The target is a response regulator from Candidatus Binatus sp.

Target sequence: MQSDPEREGPDILVVEDDEDAREALVALLQMKGYHAVPAGNGREALDYLDQASAPELIILDLWMPVMDGWQFRAEQARNPRLAHIPVIVVTALSDRADIDANEVIIKPVDVDRLLTKVDQYCRREPRP

Starting nanobody, numbered sequentially along the chain: QVQLVESGGGLVQAGGSLRLSCAVSGRTPSNSITGWFRQAPGKEREFVATIFKAFELLLYADSVKGRFTISRDTAKNMVFLQMNSLKIEDTALYYCAVLQFRSGADLYDASDYSYWGQGTQVTVSS

Computed backbone of the complex, before any changes:
């Protein structure tokens, strides 16, 4: 219903089930100048995306309750409005081969490396 | 309520290594973040490193990147700082500190950290 302020939508949607970790990552991104919003699992992420302007990037953890990261990616791929949003997956090495994503970053994560990848996908200039 | 005890400091020759430990005791908020700061004589306290639980994110000051490694042992509620390739300019009093995370917190800013240890002295000689 209300999607008028598309220019006020987030740069990044952070999908992570651990509340403390989720809030810390959102705060870090905001310290670096990004507009980031949280979601606690894949279902919450989809619910947010149904009601709000699409972010430029999704940062996604794989192991979550209710709807995990693999299930989220499957739902995202089936929705033409969402399928094009880039996804960075952050995960343990053992899970790397099981997910199709734009980037997969293996823990532990150097903040500078994460932000470099984020910069590659968060663009504020119009596309031709 | 929250107590922090640093250990592992000492005198070491340039190029050497030390491992600092921080034991965190008492009831910490679930959103706590633990990091290391240092203060050289005549200088202000400066950020060294911190570790986030989120995605195991590691943050280092530029001056220590590649030489220092922060890590944690969640079961023992301990945080470590492995210091390699030590330089004379690393001489300082090293503090473990805890930030109760909140929106708008600046992880580089000592004033945002609520709990502090007494510090452990690291002295690097030529």
């Amino acid at each position: 219903m209300q999607s008028d302020p598309e220019r006020e939508g987030p740069d990044i949607l952070v999908v992570e089930d651990d509340e403390d970790a989720r809030e810390a990552l959102v705060a870090l991104l905001q310290m670096k100048g990004y507009h980031a919003v949280p979601a606690g699992n894949g279902r919450e992420a989809l619910d947010y995306l149904d009601q709000a302007s699409a972010p430029e990037l999704i940062i996604l953890d794989l192991w979550m309750p209710v709807m995990d990261g693999w299930q989220f990616r499957a739902e995202q791929a089936r929705n033409p409005r969402l399928a094009h949003i880039p996804v960075i997956v952050v995960t343990a090495l053992s899970d790397r081969a099981d997910i199709d994503a734009n980037e997969v970053i293996i823990k532990p994560v150097d903040v500078d490396r994460l932000l470099t990848k984020v910069d590659q996908y968060c663009r504020r200039e119009p596309r031709p | 309520q929250v107590q922090l005890v640093e250990s592992g400091g000492g005198l070491v020759q340039a190029g050497g290594s030390l491992r600092l430990s921080c034991a965190v005791s008492g009831r910490t908020p679930s959103n706590s973040i633990t990091g290391w700061f240092r203060q050289a004589p005549g200088k202000e306290r400066e950020f060294v490193a911190t570790i986030f639980k989120a995605f195991e994110l590691l943050l280092y000051a530029d001056s220590v990147k590649g030489r220092f490694t922060i890590s944690r042992d969640t079961a023992k509620n301990m945080v470590f700082l492995q210091m390699n390739s030590l330089k004379i300019e690393d001489t300082a009093l090293y503090y473990c500190a805890v930030l109760q995370f909140r929106s708008g917190a600046d992880l580089y800013d000592a004033s945002d950290y609520s709990y502090w240890g007494q510090g452990t002295q690291v002295t690097v000689s030529s």

All structures and binding outcomes here are computed predictions, not measurements.

Problem: Binder Ala105, in CDR3, only grazes the target's Met31. Is mutating alanine 105 to serine tolerated without loss of predicted affinity?

Solution: Yes, predicted affinity is about unchanged. Serine also just brushes Met31, so its hydroxyl seems to add little. The starting sequence remains the working design.

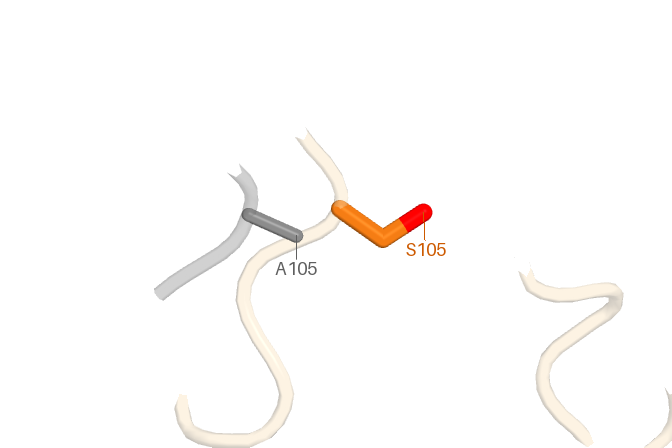
Alanine 105 to serine, with the old side chain gray and the new one orange; target residues, blue in these close-ups, are too distant to appear. Each close-up shows one of several predicted models, with close polar atoms joined by dashes; some don't hold up in repeat predictions, and the text doesn't count them.

Problem: In CDR1, Asn31 rests against target Asp20 and forms a backbone hydrogen bond with it. Would mutating asparagine 31 to tyrosine make the complex more or less stable?

Solution: Less stable, by prediction, so the mutation is dropped. The variant has no reliable pose, but a bulky ring may fit poorly beside Asp20.

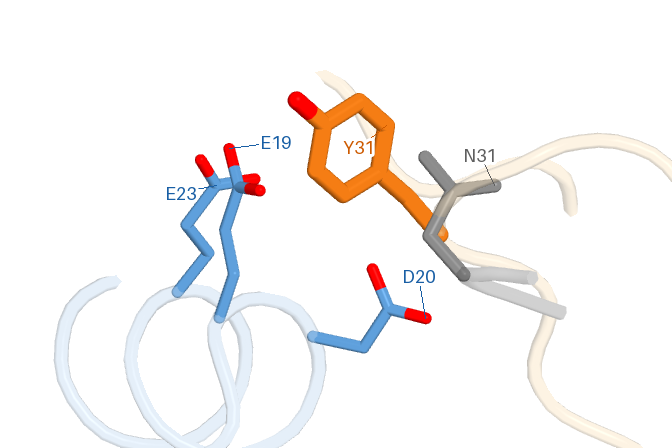
Asparagine 31 to tyrosine, laid onto the earlier pose, with target Glu19, Asp20 and Glu23.

Problem: Consider leucine 57 to valine in CDR2, where leucine contacts target Val109. Does it raise, lower or preserve binding?

Solution: It lowers predicted binding, and leucine stays. The variant cannot be placed with confidence; the shorter valine may fall short of the target's hydrophobic surface.

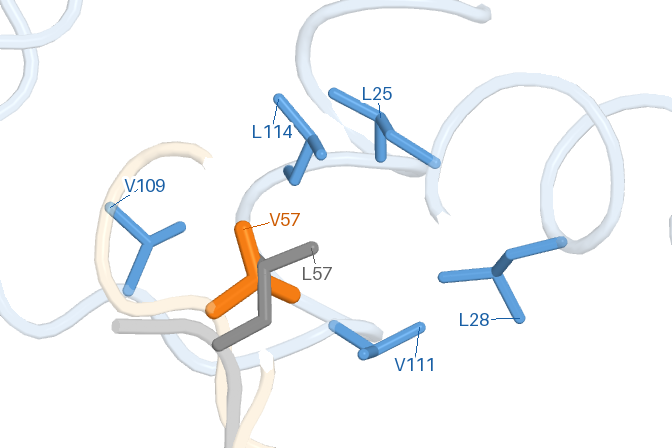
Leucine 57 to valine, with target Leu25, Leu28, Val109, Val111 and Leu114.

Problem: Tyr108 in CDR3 lightly touches target Met31 and Lys32. Is tyrosine 108 to aspartate tolerated?

Solution: No, predicted affinity falls, and tyrosine is retained. The pose becomes uncertain, and such faint original contacts do not explain the loss.

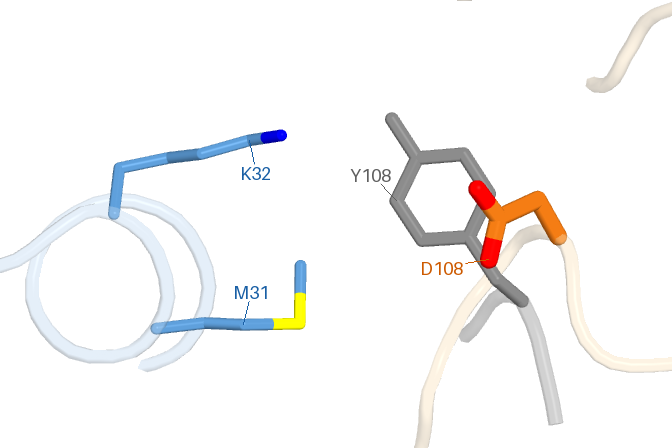
Tyrosine 108 to aspartate, with target Met31 and Lys32.

Problem: Binder Leu57 lies against target Val109, while binder Ala105 skims Met31. With leucine 57 to methionine and alanine 105 to serine together, would the complex be more or less stable?

Solution: More stable in the model, and both mutations enter the working design. Met57 touches target Leu25, Leu28, Val109 and Val111, while Ser105 stays marginal. Since serine alone was neutral, the gain probably comes from the long, flexible methionine reaching into this hydrophobic patch. It comes despite binder Asn31 losing its backbone hydrogen bond to Asp20, and binder Glu56 its contact with Lys107.

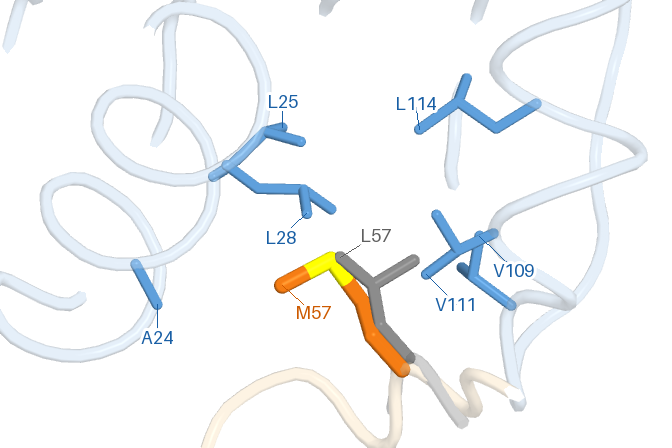
Leucine 57 to methionine, with target Ala24, Leu25, Leu28, Val109, Val111 and Leu114.

Problem: Consider leucine 58 to phenylalanine in CDR2. The leucine sits on target Pro108, and its backbone hydrogen-bonds to those of Val109 and Val111. Is binding raised, lowered or preserved?

Solution: Predicted binding is raised, and Phe58 is carried forward. It keeps the backbone bonds and covers Pro108, Val109 and Asp110. The broad ring likely suits this target loop, even though binder Ala54 parts from Ala21 and binder Phe55 from Glu16.

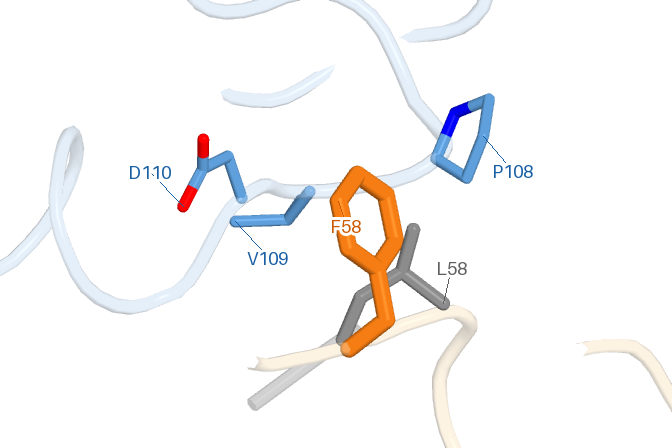
Leucine 58 to phenylalanine, with target Pro108, Val109 and Asp110.

Problem: Phe101 in CDR3 leans on Ala27, Leu28 and Met31 of a target helix. Is phenylalanine 101 to leucine tolerated?

Solution: No, affinity is predicted to drop, so phenylalanine stays. Leucine touches Ala24 and Ala27 but misses Leu28 and Met31, suggesting it cannot span as much of the helix.

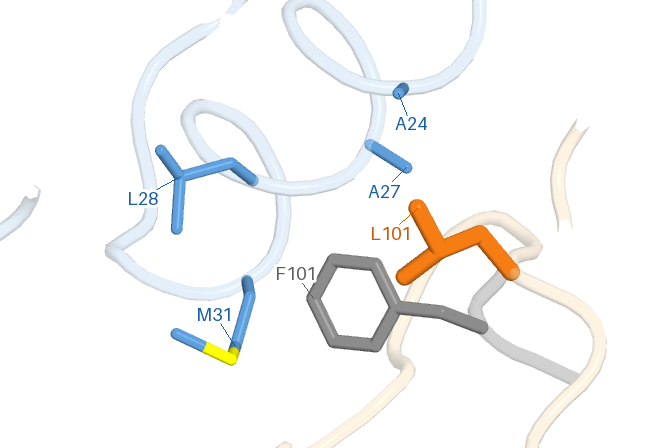
Phenylalanine 101 to leucine, with target Ala24, Ala27, Leu28 and Met31.

Problem: In CDR2, Phe52 contacts target Ala24, and Met57 meets Leu25, Leu28, Val109 and Val111. Would phenylalanine 52 to asparagine plus methionine 57 to tryptophan make the complex more or less stable?

Solution: It is computed to be less stable, and neither is kept. Asn52 hardly reaches Ala24. Trp57 touches Ala24, Val109 and Val111 but neither leucine, and binder Phe55 loses Lys107. The rigid indole may fit poorly, or the smaller, polar asparagine may be responsible; the effects cannot be separated.

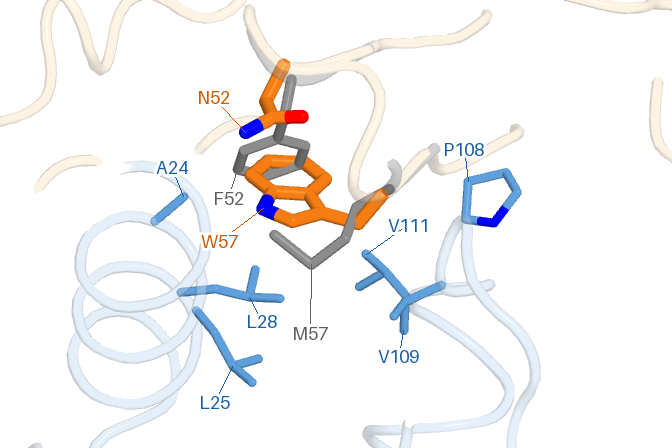
Methionine 57 to tryptophan and phenylalanine 52 to asparagine, with target Ala24, Leu25, Leu28, Pro108, Val109 and Val111.

Problem: Consider phenylalanine 52 to tyrosine together with arginine 102 to glutamine. Binder Phe52 rests on target Ala24, and Arg102 in CDR3 grazes Ala27. What happens to binding?

Solution: Predicted binding falls sharply, and both are discarded. No trustworthy pose emerges to show whether the added hydroxyl, the lost charge or both matter.

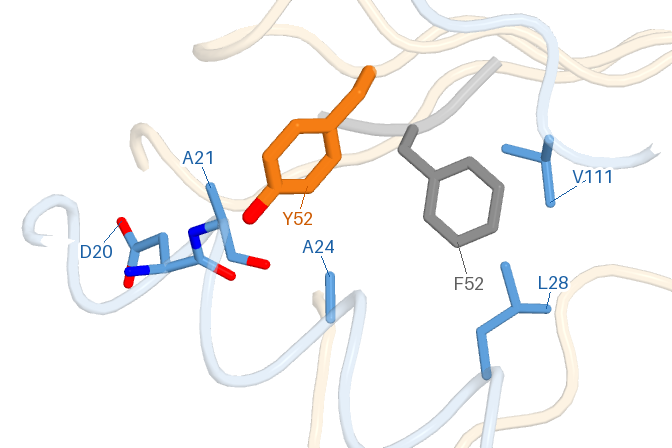
Phenylalanine 52 to tyrosine, with target Asp20, Ala21, Ala24, Leu28 and Val111.

Problem: Ser103 in CDR3 makes only glancing contact with target Gln30. Is serine 103 to leucine tolerated?

Solution: Yes, and predicted affinity even improves, so Leu103 joins the working design. It settles against Ala27 and Gln30, probably burying helix surface that the small, polar serine left open.

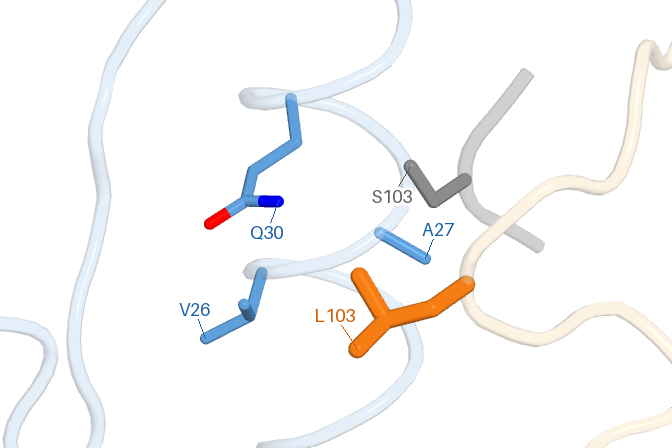
Serine 103 to leucine, with target Val26, Ala27 and Gln30.

Problem: Binder Phe58 covers target Pro108, Val109 and Asp110, with backbone bonds to Val109 and Val111. Would phenylalanine 58 to valine leave the complex more or less stable?

Solution: Much less stable in the prediction, so Phe58 remains. Valine keeps the backbone bonds but loses the ring's packing, and binder Ser30 no longer packs against Asp20. Backbone pairing apparently needs a large side chain in support.

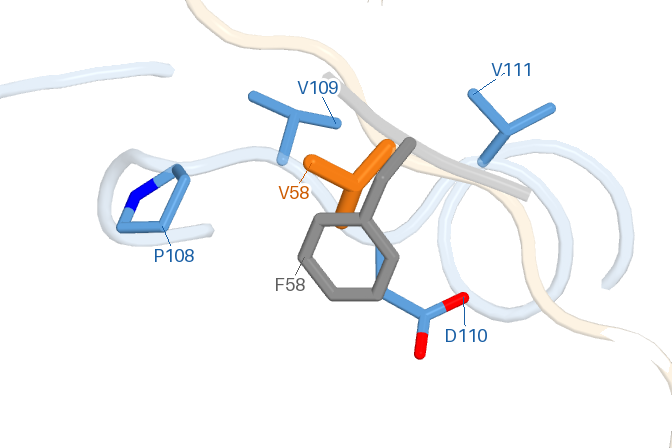
Phenylalanine 58 to valine, with target Pro108, Val109, Asp110 and Val111.

Problem: Consider phenylalanine 58 to valine combined with phenylalanine 101 to leucine. These binder rings cover, respectively, target Pro108 to Asp110, and Ala27, Leu28 and Met31. Is binding raised, lowered or preserved?

Solution: Predicted binding is greatly lowered, and the pair is dropped. Val58 retains only its backbone bonds, and Leu101 only Ala27. Nearby contacts shift, with binder Phe52 gaining Val111 and Phe55 trading Ala21 for Glu16 and Asp61, but this seems not to replace the lost packing.

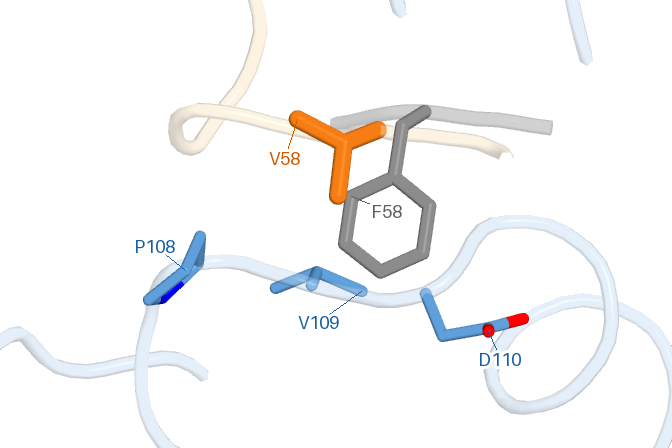
Phenylalanine 58 to valine in the double variant, with target Pro108, Val109 and Asp110.

Problem: With Leu103 now beside it, binder Phe101 still contacts target Ala27, Leu28 and Met31. Is phenylalanine 101 to leucine alone tolerated in this setting?

Solution: No, the predicted loss is large, and Phe101 stays. Leucine holds Ala27 and Met31 but again misses Leu28. Binder Leu103 also loses Ala27 and Gln30, and Ser30 its hydrogen bond to Asp20, so the ring may help seat its neighbors.

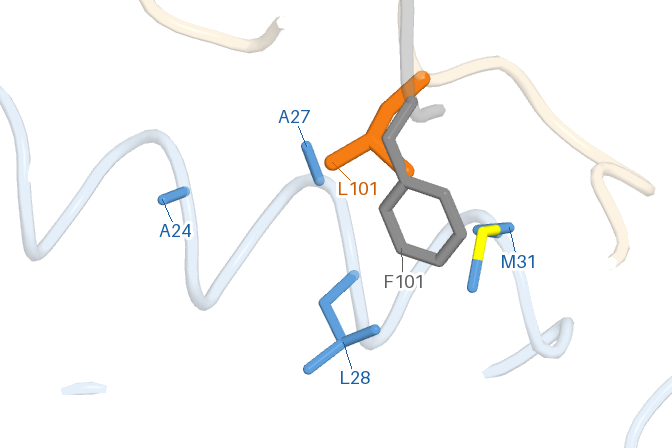
Phenylalanine 101 to leucine, the old binder laid onto the new pose, with target Ala24, Ala27, Leu28 and Met31.

Problem: Binder Asn31 sits against target Asp20. Would asparagine 31 to valine make the complex more or less stable?

Solution: Far less stable as modelled, so asparagine is kept. Valine touches Glu23 instead, while binder Phe101 loses Leu28 and Leu103 loses Ala27 and Gln30. Given the tyrosine result too, this acidic spot seems to prefer a small polar side chain.

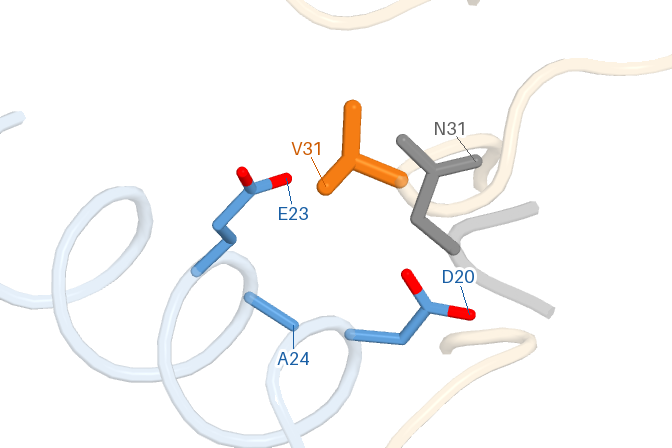
Asparagine 31 to valine, with target Asp20, Glu23 and Ala24.

Problem: Consider phenylalanine 55 to valine in CDR2, where the ring nestles among target Ala21, Leu25, Val90 and Val109. Does it raise, lower or preserve binding?

Solution: It lowers predicted binding and is not adopted. Valine reaches only Ala21, probably leaving a hydrophobic pocket underfilled. Binder Asp62 also comes near the like-charged target Asp112.

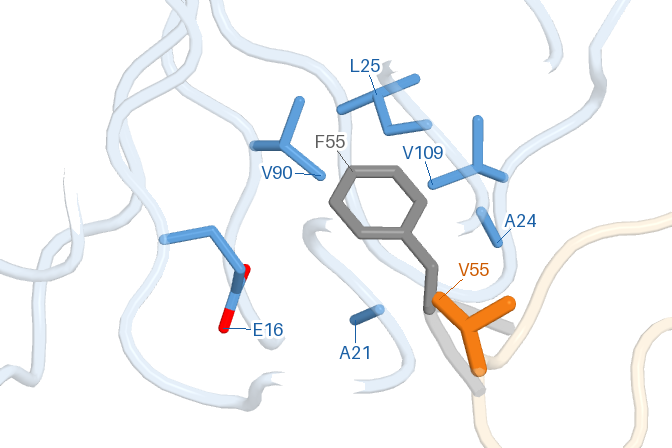
Phenylalanine 55 to valine, with target Glu16, Ala21, Ala24, Leu25, Val90 and Val109.

The best design carries Met57, Phe58, Leu103 and the apparently neutral Ser105. It is predicted to bind far better than the start, with a confidently modelled interface.

Final sequence: QVQLVESGGGLVQAGGSLRLSCAVSGRTPSNSITGWFRQAPGKEREFVATIFKAFEMFLYADSVKGRFTISRDTAKNMVFLQMNSLKIEDTALYYCAVLQFRLGSDLYDASDYSYWGQGTQVTVSS

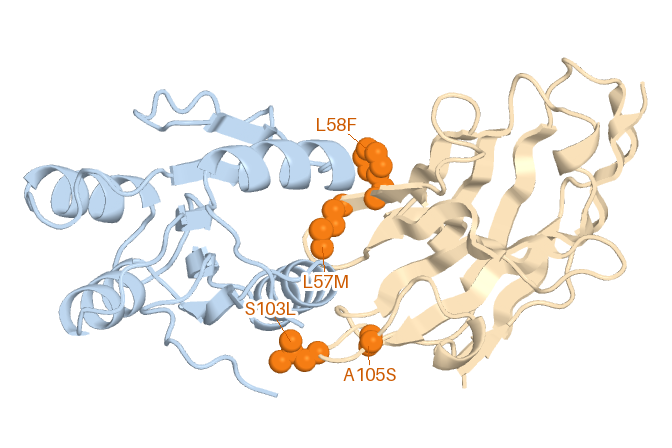
The whole final complex, with the target pale blue, the binder pale orange and the mutated side chains as orange spheres.

The predictions favor large hydrophobic side chains on a CDR2 that pairs its backbone with target Val109 and Val111. Binder position 55 wants a ring reaching Leu25 and Val90, position 57 a flexible methionine bridging Leu25 and Leu28 to Val109 and Val111, and position 58 a ring over Pro108 to Asp110. In CDR3, they favor phenylalanine at 101 and leucine at 103 along the target helix from Ala27 to Met31.

At the edges, the favored design keeps binder Ser30 and Asn31 beside Asp20, Tyr108 against Met31 and Lys32, and framework Lys65 in a salt bridge with Asp112. The predictions argue against shrinking binder residues 55, 57, 58 or 101, and against tyrosine or valine at 31 or aspartate at 108. Keeping Phe52 is prudent, though its replacements appear only alongside other mutations.